The target is shikimate kinase from a Cyclobacteriaceae bacterium, an enzyme of the pathway that leads to aromatic amino acids. Our site is a set of helices and glycine-rich loops, mixing charged and hydrophobic side chains. A 75-residue minibinder meets it with two helices.

Target sequence: MPKIFIIGMPGSGKSTIGELLADRLGLPFFDLDEVIVEQEGASVSSIFEVEGEKYFREVESENLKDVTGQNESFVMATGGGSPCYHSGMEWMNEHGTTVFIDVSPEVLIERTSRQKDRPLLKANPRERVNQLYEERIHIYQKAQIHVQAEGLSVEELVEQLREKLDPFF

Starting binder: QLTAEEYKDILDFLSELIFYLRRELAKAKKEGDSSSSKEKIKELIAELDYLKDLMEDVEEEYEEAKEEEERRRRQ

Predicted complex (target, then binder):
């Protein structure tokens, strides 16, 4: 029974892609941030403001492991930082199949700029996306399956993922 | 108007960017007392204040979009 972890930069569409993939595979879908929000009774931003990043990363790691241990199969959309803390990448590779949705910094800048009325990245959007990308790309590259999302529809991307995962279905 | 999923992608990015910038602020404070460090600290604080306010607004829009989409599915 497969346990599939969707990994990638924030803003890469992990939840959208993961949910459609789970539907196509007939598997339950989990969004790790929503699991955390439900368990803590507070939004991610509120958890960070009240408790701080260290606490958030501990809760993130605990929920990742709890969902994985309590369910025989799933597709899980992880947070952009989930692989980067508490050896999350190594742990996920040991307990299931990791899928990196590879989206270039240029595409991420475009996606984060769609809200025209209130500029999301008023100060240095390209620099900020590049900084996060460079901090994390070497960890994401350790995923077992990589797909390049640029130039593909969500449907095309999910079909590629289904094909790469299908040998054991 | 954005979909709930588009707002969620924006929130995901804002959360991680705010985490990143707070770590950068902590580093700048630790590195010392130069005038360039003080300028960097001031700029980071202003950026964080802007992003926090934006995130609260986007969270409200996300919840509204979610509720509207759920109403449409029930009809």
């Amino acid at each position: 029974m497969p346990k599939i972890f969707i990994i990638g930069m924030p803003g890469s569409g992990k939840s959208t892609i993961g949910e459609l993939l789970a539907d196509r595979l007939g598997l339950p879908f989990f969004d790790l941030d929503e699991v955390i929000v439900e368990q803590e009774g507070a939004s991610v931003s509120s958890i960070f403001e009240v408790e701080g990043e260290k606490y958030f990363r501990e809760v993130e790691s605990e929920n990742l492991k709890d969902v994985t241990g309590q369910n025989e199969s799933f597709v899980m959309a992880t947070g952009g930082g989930s692989p980067c803390y508490h050896s999350g990448m190594e742990w996920m590779n040991e307990h299931g199949t990791t899928v990196f949705i590879d989206v270039s910094p240029e595409v991420l800048i475009e996606r984060t700029s769609r809200q025209k009325d209130r500029p999301l990245l008023k100060a240095n959007p390209r620099e900020r996306v590049n900084q996060l990308y460079e901090e994390r790309i070497h960890i994401y590259q350790k995923a077992q399956i990589h797909v390049q999302a640029e130039g593909l529809s969500v449907e095309e991307l999910v079909e590629q993922l289904r094909e790469k995962l299908d040998p054991f279905f | 108007q954005l979909t709930a999923e588009e707002y969620k992608d924006i929130l995901d990015f804002l959360s991680e960017l705010i985490f990143y910038l707070r770590r950068e602020l902590a580093k700048a404070k630790k590195e010392g007392d130069s005038s360039s460090s003080k300028e960097k600290i001031k700029e980071l604080i202003a950026e964080l204040d802007y992003l926090k306010d934006l995130m609260e607004d986007v969270e409200e829009e996300y919840e509204e979009a979610k509720e509207e989409e759920e109403r449409r599915r029930r009809q």

Nothing here has been tested experimentally; both structures and outcomes are model predictions. We compare each candidate with the baseline, the best design so far.

## Candidate 1: Y50I

The Y50I variant's affinity is estimated to be higher than the baseline's. On the binder's second helix, Tyr50 hydrogen-bonds to the backbone of target Pro119 and rests against Lys122. Isoleucine gives up that bond but contacts both Lys122 and Ala123, suggesting that compact hydrophobic packing matters more here. We carry Y50I forward.

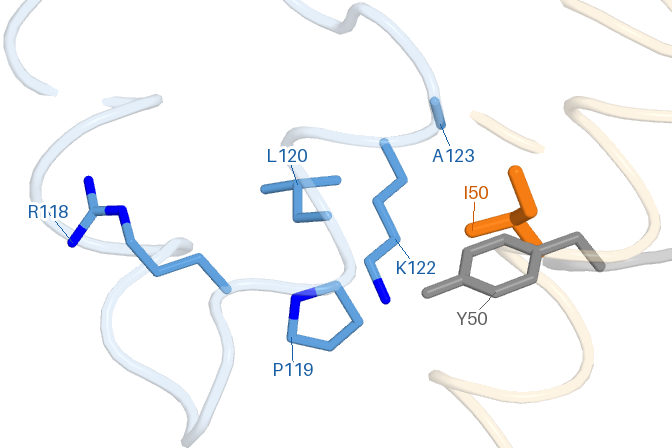
Y50I near target Pro119, Lys122 and Ala123, with the old side chain gray, the new one orange and target residues blue. The close-ups each come from a single predicted structure, whose polar contacts are dashed; some don't hold up in repeat predictions, and the text doesn't count them.

## Candidate 2: S15D/R23L

It seems from the prediction that S15D/R23L binds less strongly than the baseline. In the binder's first helix, Ser15 only grazes target Val44, while Arg23 forms a salt bridge with Glu53 and a hydrogen bond with Tyr85. The variant has no reliable pose, and we cannot separate the two substitutions.

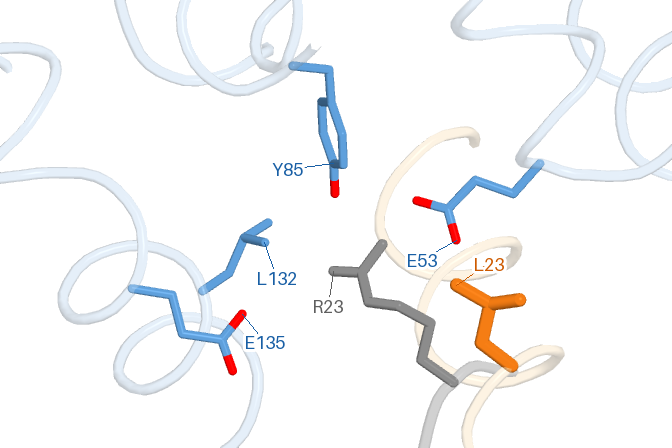
R23L, with target Glu53, Tyr85 and Glu135.

## Candidate 3: E59H

Predicted affinity after E59H is reduced. Glu59, on the second helix, hydrogen-bonds to target Ser45, whereas histidine merely brushes Ser43. The carboxylate is probably the better partner for that serine.

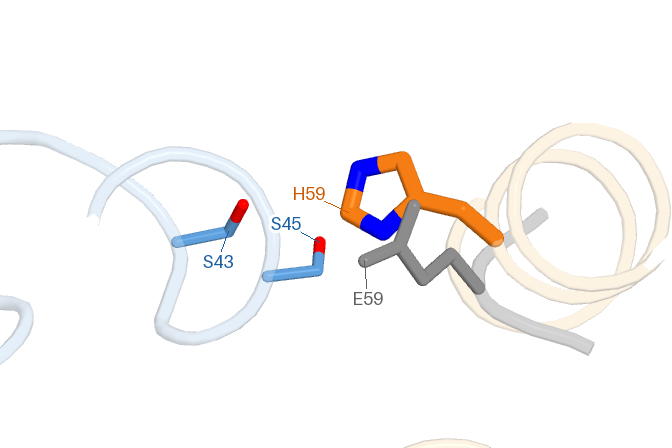
E59H, with target Ser43 and Ser45.

## Candidate 4: R23L

For R23L alone, the computed verdict is a severely impaired binder. Leucine can replace neither arginine's charge pairing with target Glu53 nor its hydrogen bond to Tyr85, and no dependable pose emerges. Arg23 appears essential despite the target's positive Arg57 and Arg136 nearby.

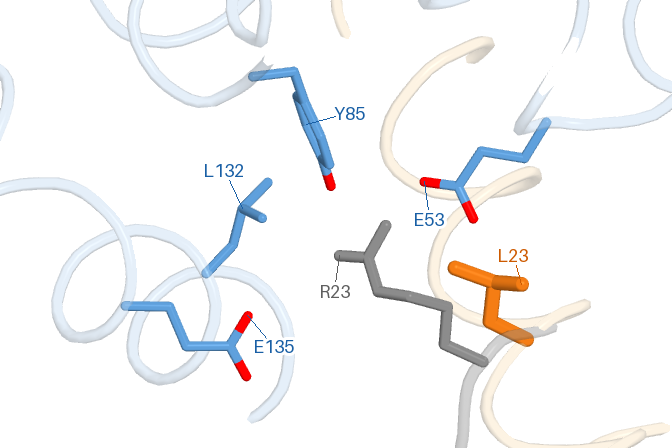
R23L, with target Glu53, Tyr85 and Leu132.

## Candidate 5: F19H/I50E

With F19H/I50E, modelled affinity is diminished. Binder Phe19 lies among target Phe48, Glu53, Phe56 and Arg57, and Ile50 against Lys122 and Ala123. Both substitutions make a packing residue more polar, so either could be responsible. The variant's placement is too uncertain to say more.

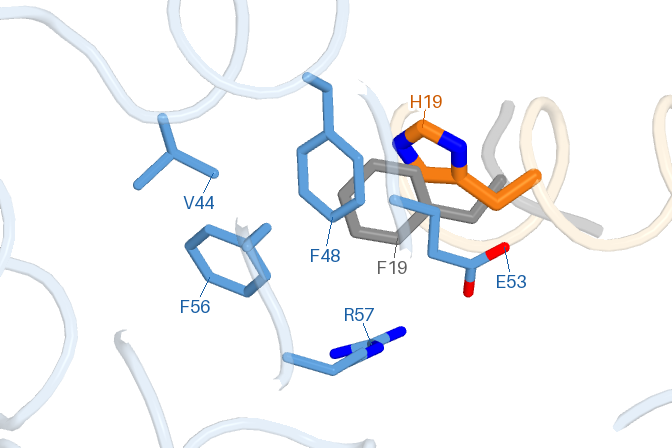
F19H, with target Phe48, Glu53, Phe56 and Arg57.

## Candidate 6: R22K

We estimate lower affinity for R22K than for the baseline. Arg22, on the first helix, leans on target Phe48 and pairs with Glu49. Lysine keeps the salt bridge but loses the phenylalanine contact, hinting that packing counts for more than charge.

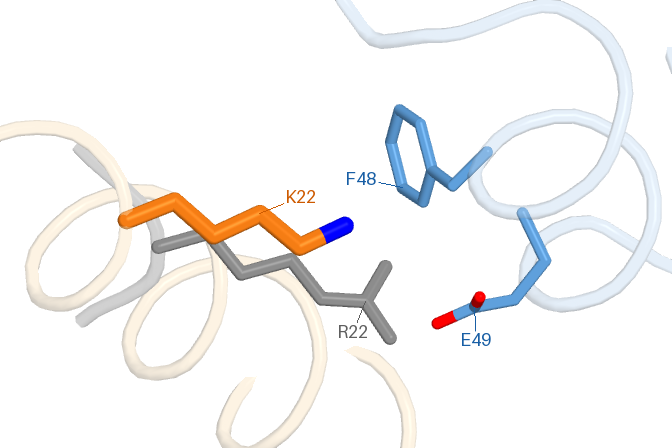
R22K, with target Phe48 and Glu49.

## Candidate 7: Y20F/L54A

The Y20F/L54A variant is predicted to bind more strongly than the baseline. Binder Phe20 retains tyrosine's contacts with target Arg128, Gln131, Leu132 and Glu135, without the hydrogen bond to Gln131. Binder Ala54 still touches Pro119 but no longer Leu120. Those losses are evidently affordable, though we cannot credit either substitution alone. Both enter the baseline.

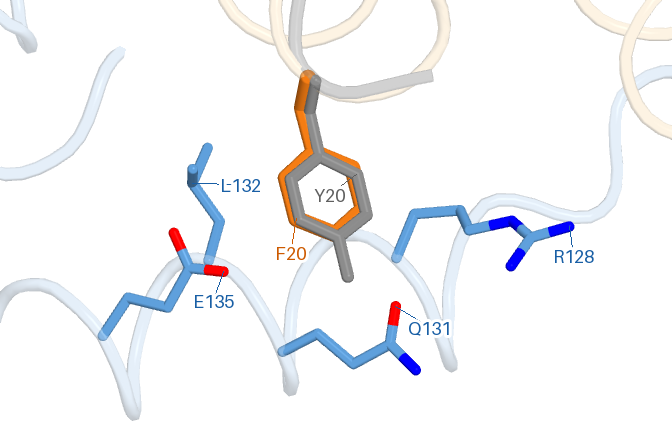
Y20F, with target Arg128, Gln131, Leu132 and Glu135.

## Candidate 8: L21F/R22F

After L21F/R22F, computed affinity is sharply reduced. The binder's new rings keep the contacts with target Arg128 and Phe48, respectively, while the Glu49 salt bridge disappears. Farther along the helix, binder Asp9 loses its bond to the backbone of target Lys14. Perhaps the added bulk shifts the helix, but either ring could be the cause.

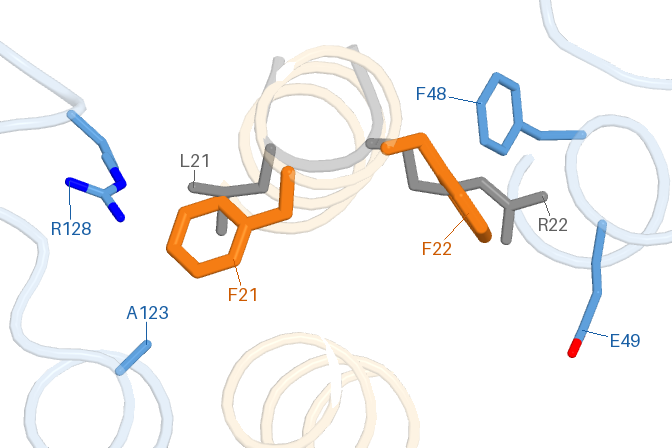
L21F/R22F, with target Phe48, Glu49 and Arg128.

## Candidate 9: E5A

The predicted verdict on E5A is an improved binder. Near the binder's N-terminus, Glu5 sits against target Ser15, Thr16 and the similarly negative Glu19. Alanine keeps the first two contacts and probably relieves the repulsion. We keep E5A.

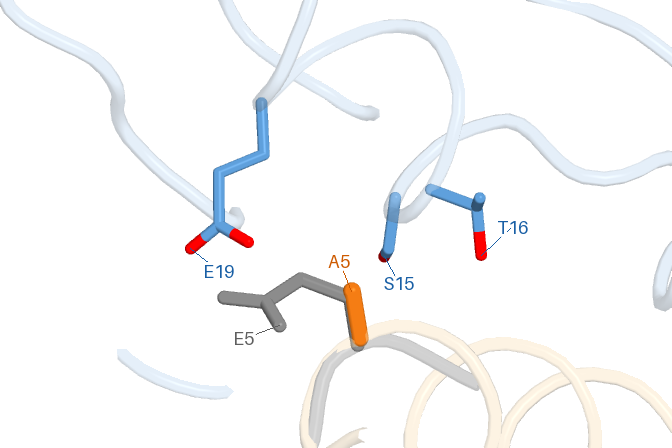
E5A, with target Ser15, Thr16 and Glu19.

## Candidate 10: K52N

With K52N, modelled affinity is essentially retained. Lys52, on the second helix, hardly reaches target Glu49, and asparagine finds no steady partner. There seems little to lose here, and the baseline stands.

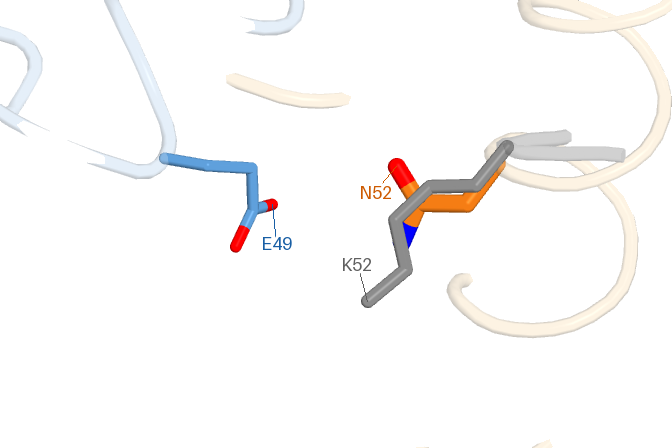
K52N, with target Glu49.

## Candidate 11: E16D

The E16D variant's affinity is estimated to be far below the baseline's. Binder Glu16 bridges target Arg57 and Arg136, lies against Pro10 and Gly80, and hydrogen-bonds to the Gly81 backbone. Aspartate, one carbon shorter, keeps only Pro10 and Arg136. The position seems to need length as well as charge.

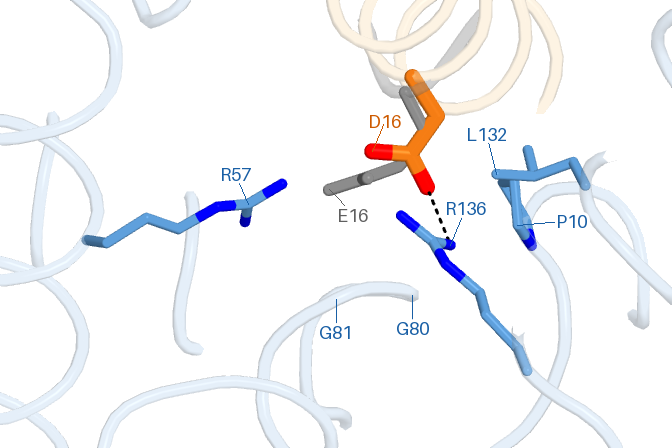
E16D, with target Pro10, Arg57, Gly81 and Arg136.

## Candidate 12: R22A

In the model, R22A appears to bind more strongly than the baseline. Alanine drops the salt bridge to target Glu49 yet still touches Phe48, the reverse of lysine's trade. A plausible reading is that this position favors Phe48 contact with little bulk, and alanine also suits a helix. R22A joins the baseline.

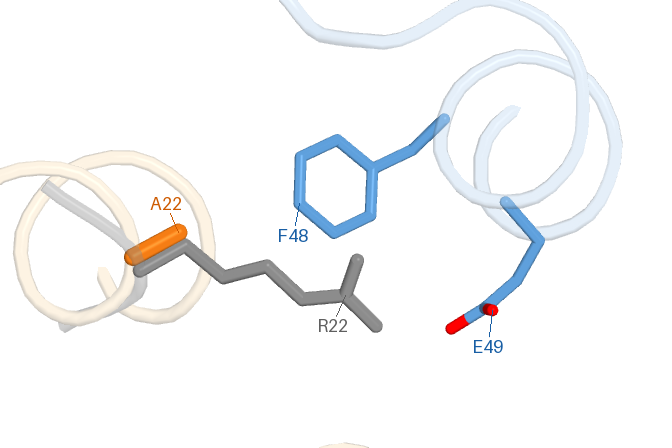
R22A, with target Phe48 and Glu49.

## Candidate 13: L44D

Predicted affinity after L44D is about unchanged. Leu44, on the second helix, scarcely meets target Arg128, while aspartate forms a salt bridge with it. Binder Lys40 now also approaches that arginine, possibly offsetting the gain. We keep leucine.

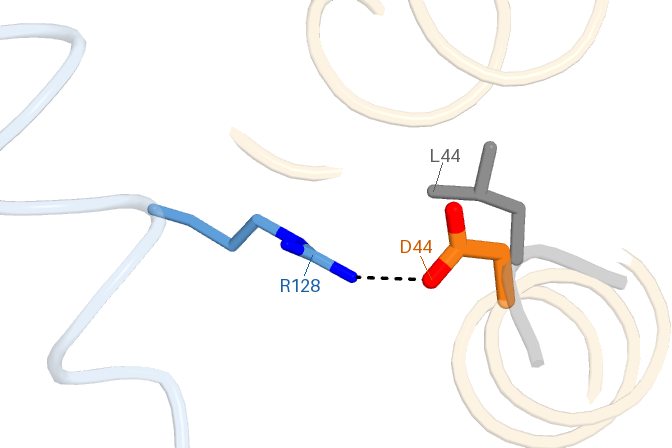
L44D, with target Arg128.

## Candidate 14: E16D

For E16D on the current baseline, the computed verdict is a greatly impaired binder. This time aspartate reaches both target arginines, Arg57 and Arg136, but still misses Gly80 and Gly81. The two salt bridges are apparently not enough.

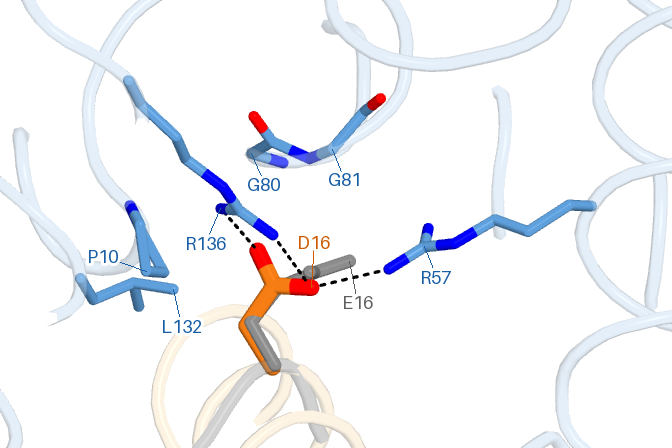
E16D, with target Arg57, Gly80, Gly81 and Arg136.

## Candidate 15: D53K

With D53K, expected affinity stays near the baseline's. Neither side chain at this second-helix position makes lasting contact with the target, which likely explains why reversing the charge matters so little. The substitution is not kept.

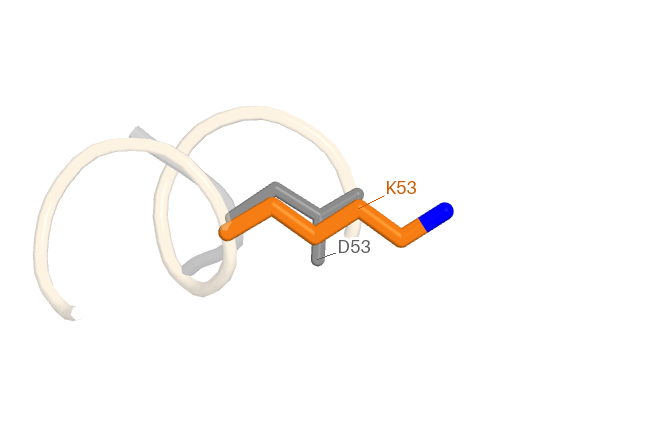
D53K, with no target residue close enough to draw.

## Candidate 16: E16D/E47D

We estimate much lower affinity for E16D/E47D than for the baseline. Binder Asp47 preserves the salt bridge to target Arg128 and adds contact with Ala123. Asp16 now keeps glutamate's bonding partners, so its contacts do not explain the drop. However, binder Asp12 loses its hold on target Gly11 and Gly79. Given its results alone, E16D is the likely cause, perhaps because the helix must shift to accommodate it.

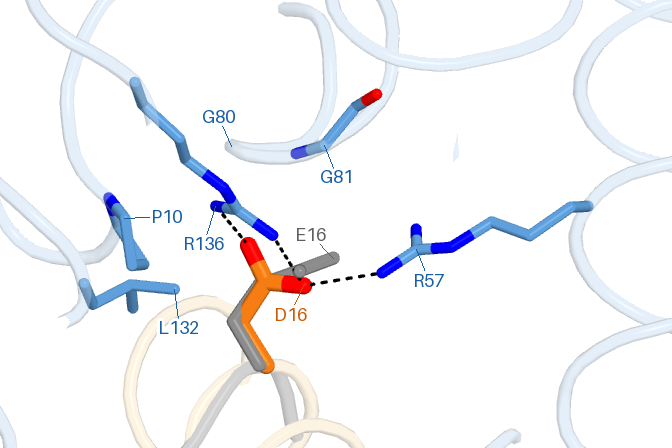
E16D, with target Pro10, Arg57, Gly80, Gly81 and Arg136.

## Candidate 17: F20T/L51I

The F20T/L51I variant is predicted to bind less strongly than the baseline. Binder Phe20 covers target Arg128, Gln131 and Leu132, whereas threonine just skims Leu132. Binder Ile51 touches Ala123 as leucine does. Losing the broad ring is the likelier explanation, although neither substitution is tested alone.

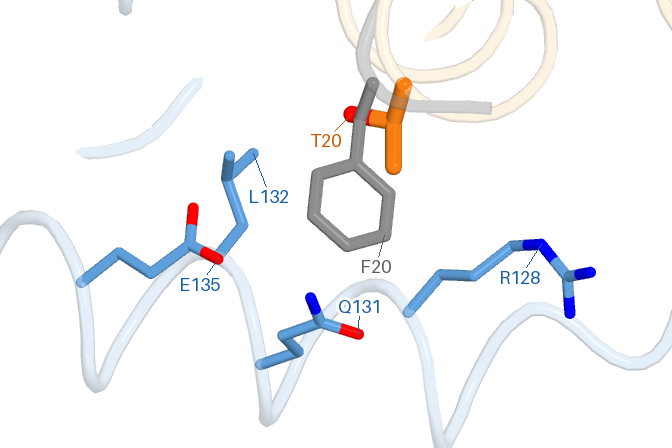
F20T, with target Arg128, Gln131 and Leu132.

## Candidate 18: D12H/I18V

Computed affinity after D12H/I18V is greatly reduced. Binder Asp12 pairs with target Lys14 and hydrogen-bonds to the backbones of Gly11 and Gly80. Histidine abandons these for Asp31 and Asp33, while binder Val18 retains isoleucine's contact with Phe48. We suspect the lost carboxylate, which suits a lysine flanked by backbone amides, but cannot exclude I18V.

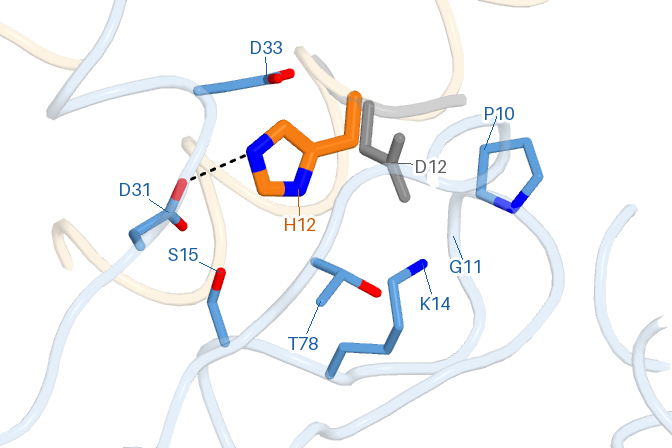
D12H, with target Gly11, Lys14, Asp31 and Asp33.

## What the target asks of a binder

The best design is candidate 12, carrying E5A/Y20F/R22A/Y50I/L54A. Its modelled interface is confident, and it is predicted to bind far better than the starting design.

Final binder: QLTAAEYKDILDFLSELIFFLARELAKAKKEGDSSSSKEKIKELIAELDILKDAMEDVEEEYEEAKEEEERRRRQ

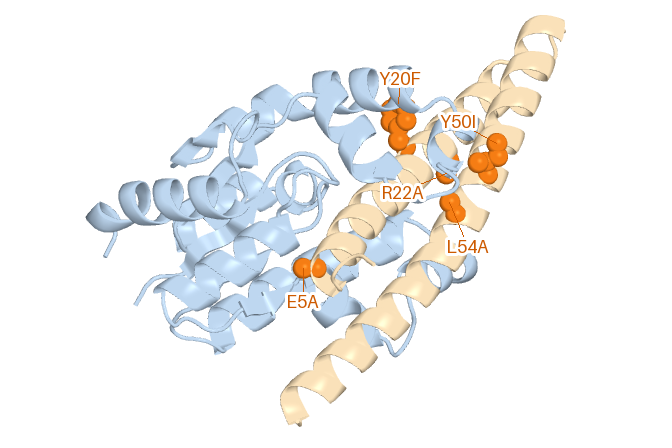
The final complex, with the target pale blue, the binder pale orange and the substituted side chains as orange spheres.

The predictions favor a first helix with precisely placed charges. The clearest cases are binder Glu16, reaching target Arg57, Arg136 and Gly81, and binder Arg23, engaging Glu53 and Tyr85. Binder Asp12 beside target Lys14 probably belongs with them. Binder Asp9 also bonds to the backbone of target Lys14 through Thr16, though it is never varied.

Around these charges, the predictions favor hydrophobic packing. On evidence from paired substitutions, binder positions 19 and 20 prefer phenylalanine, facing target Phe48 and Leu132 respectively. Alanine suits positions 5 and 22. On the second helix, isoleucine suits position 50, and glutamate at 59 supplies a hydrogen bond to target Ser45. The changes tried at binder positions 44, 52 and 53 make little difference.

The predictions argue against shortening Glu16, making position 23 hydrophobic, placing an acid beside target Glu19, or putting bulky rings at both 21 and 22. Nor does every salt bridge help: we add one at position 44 without predicted benefit, and remove one at position 22 with a predicted gain.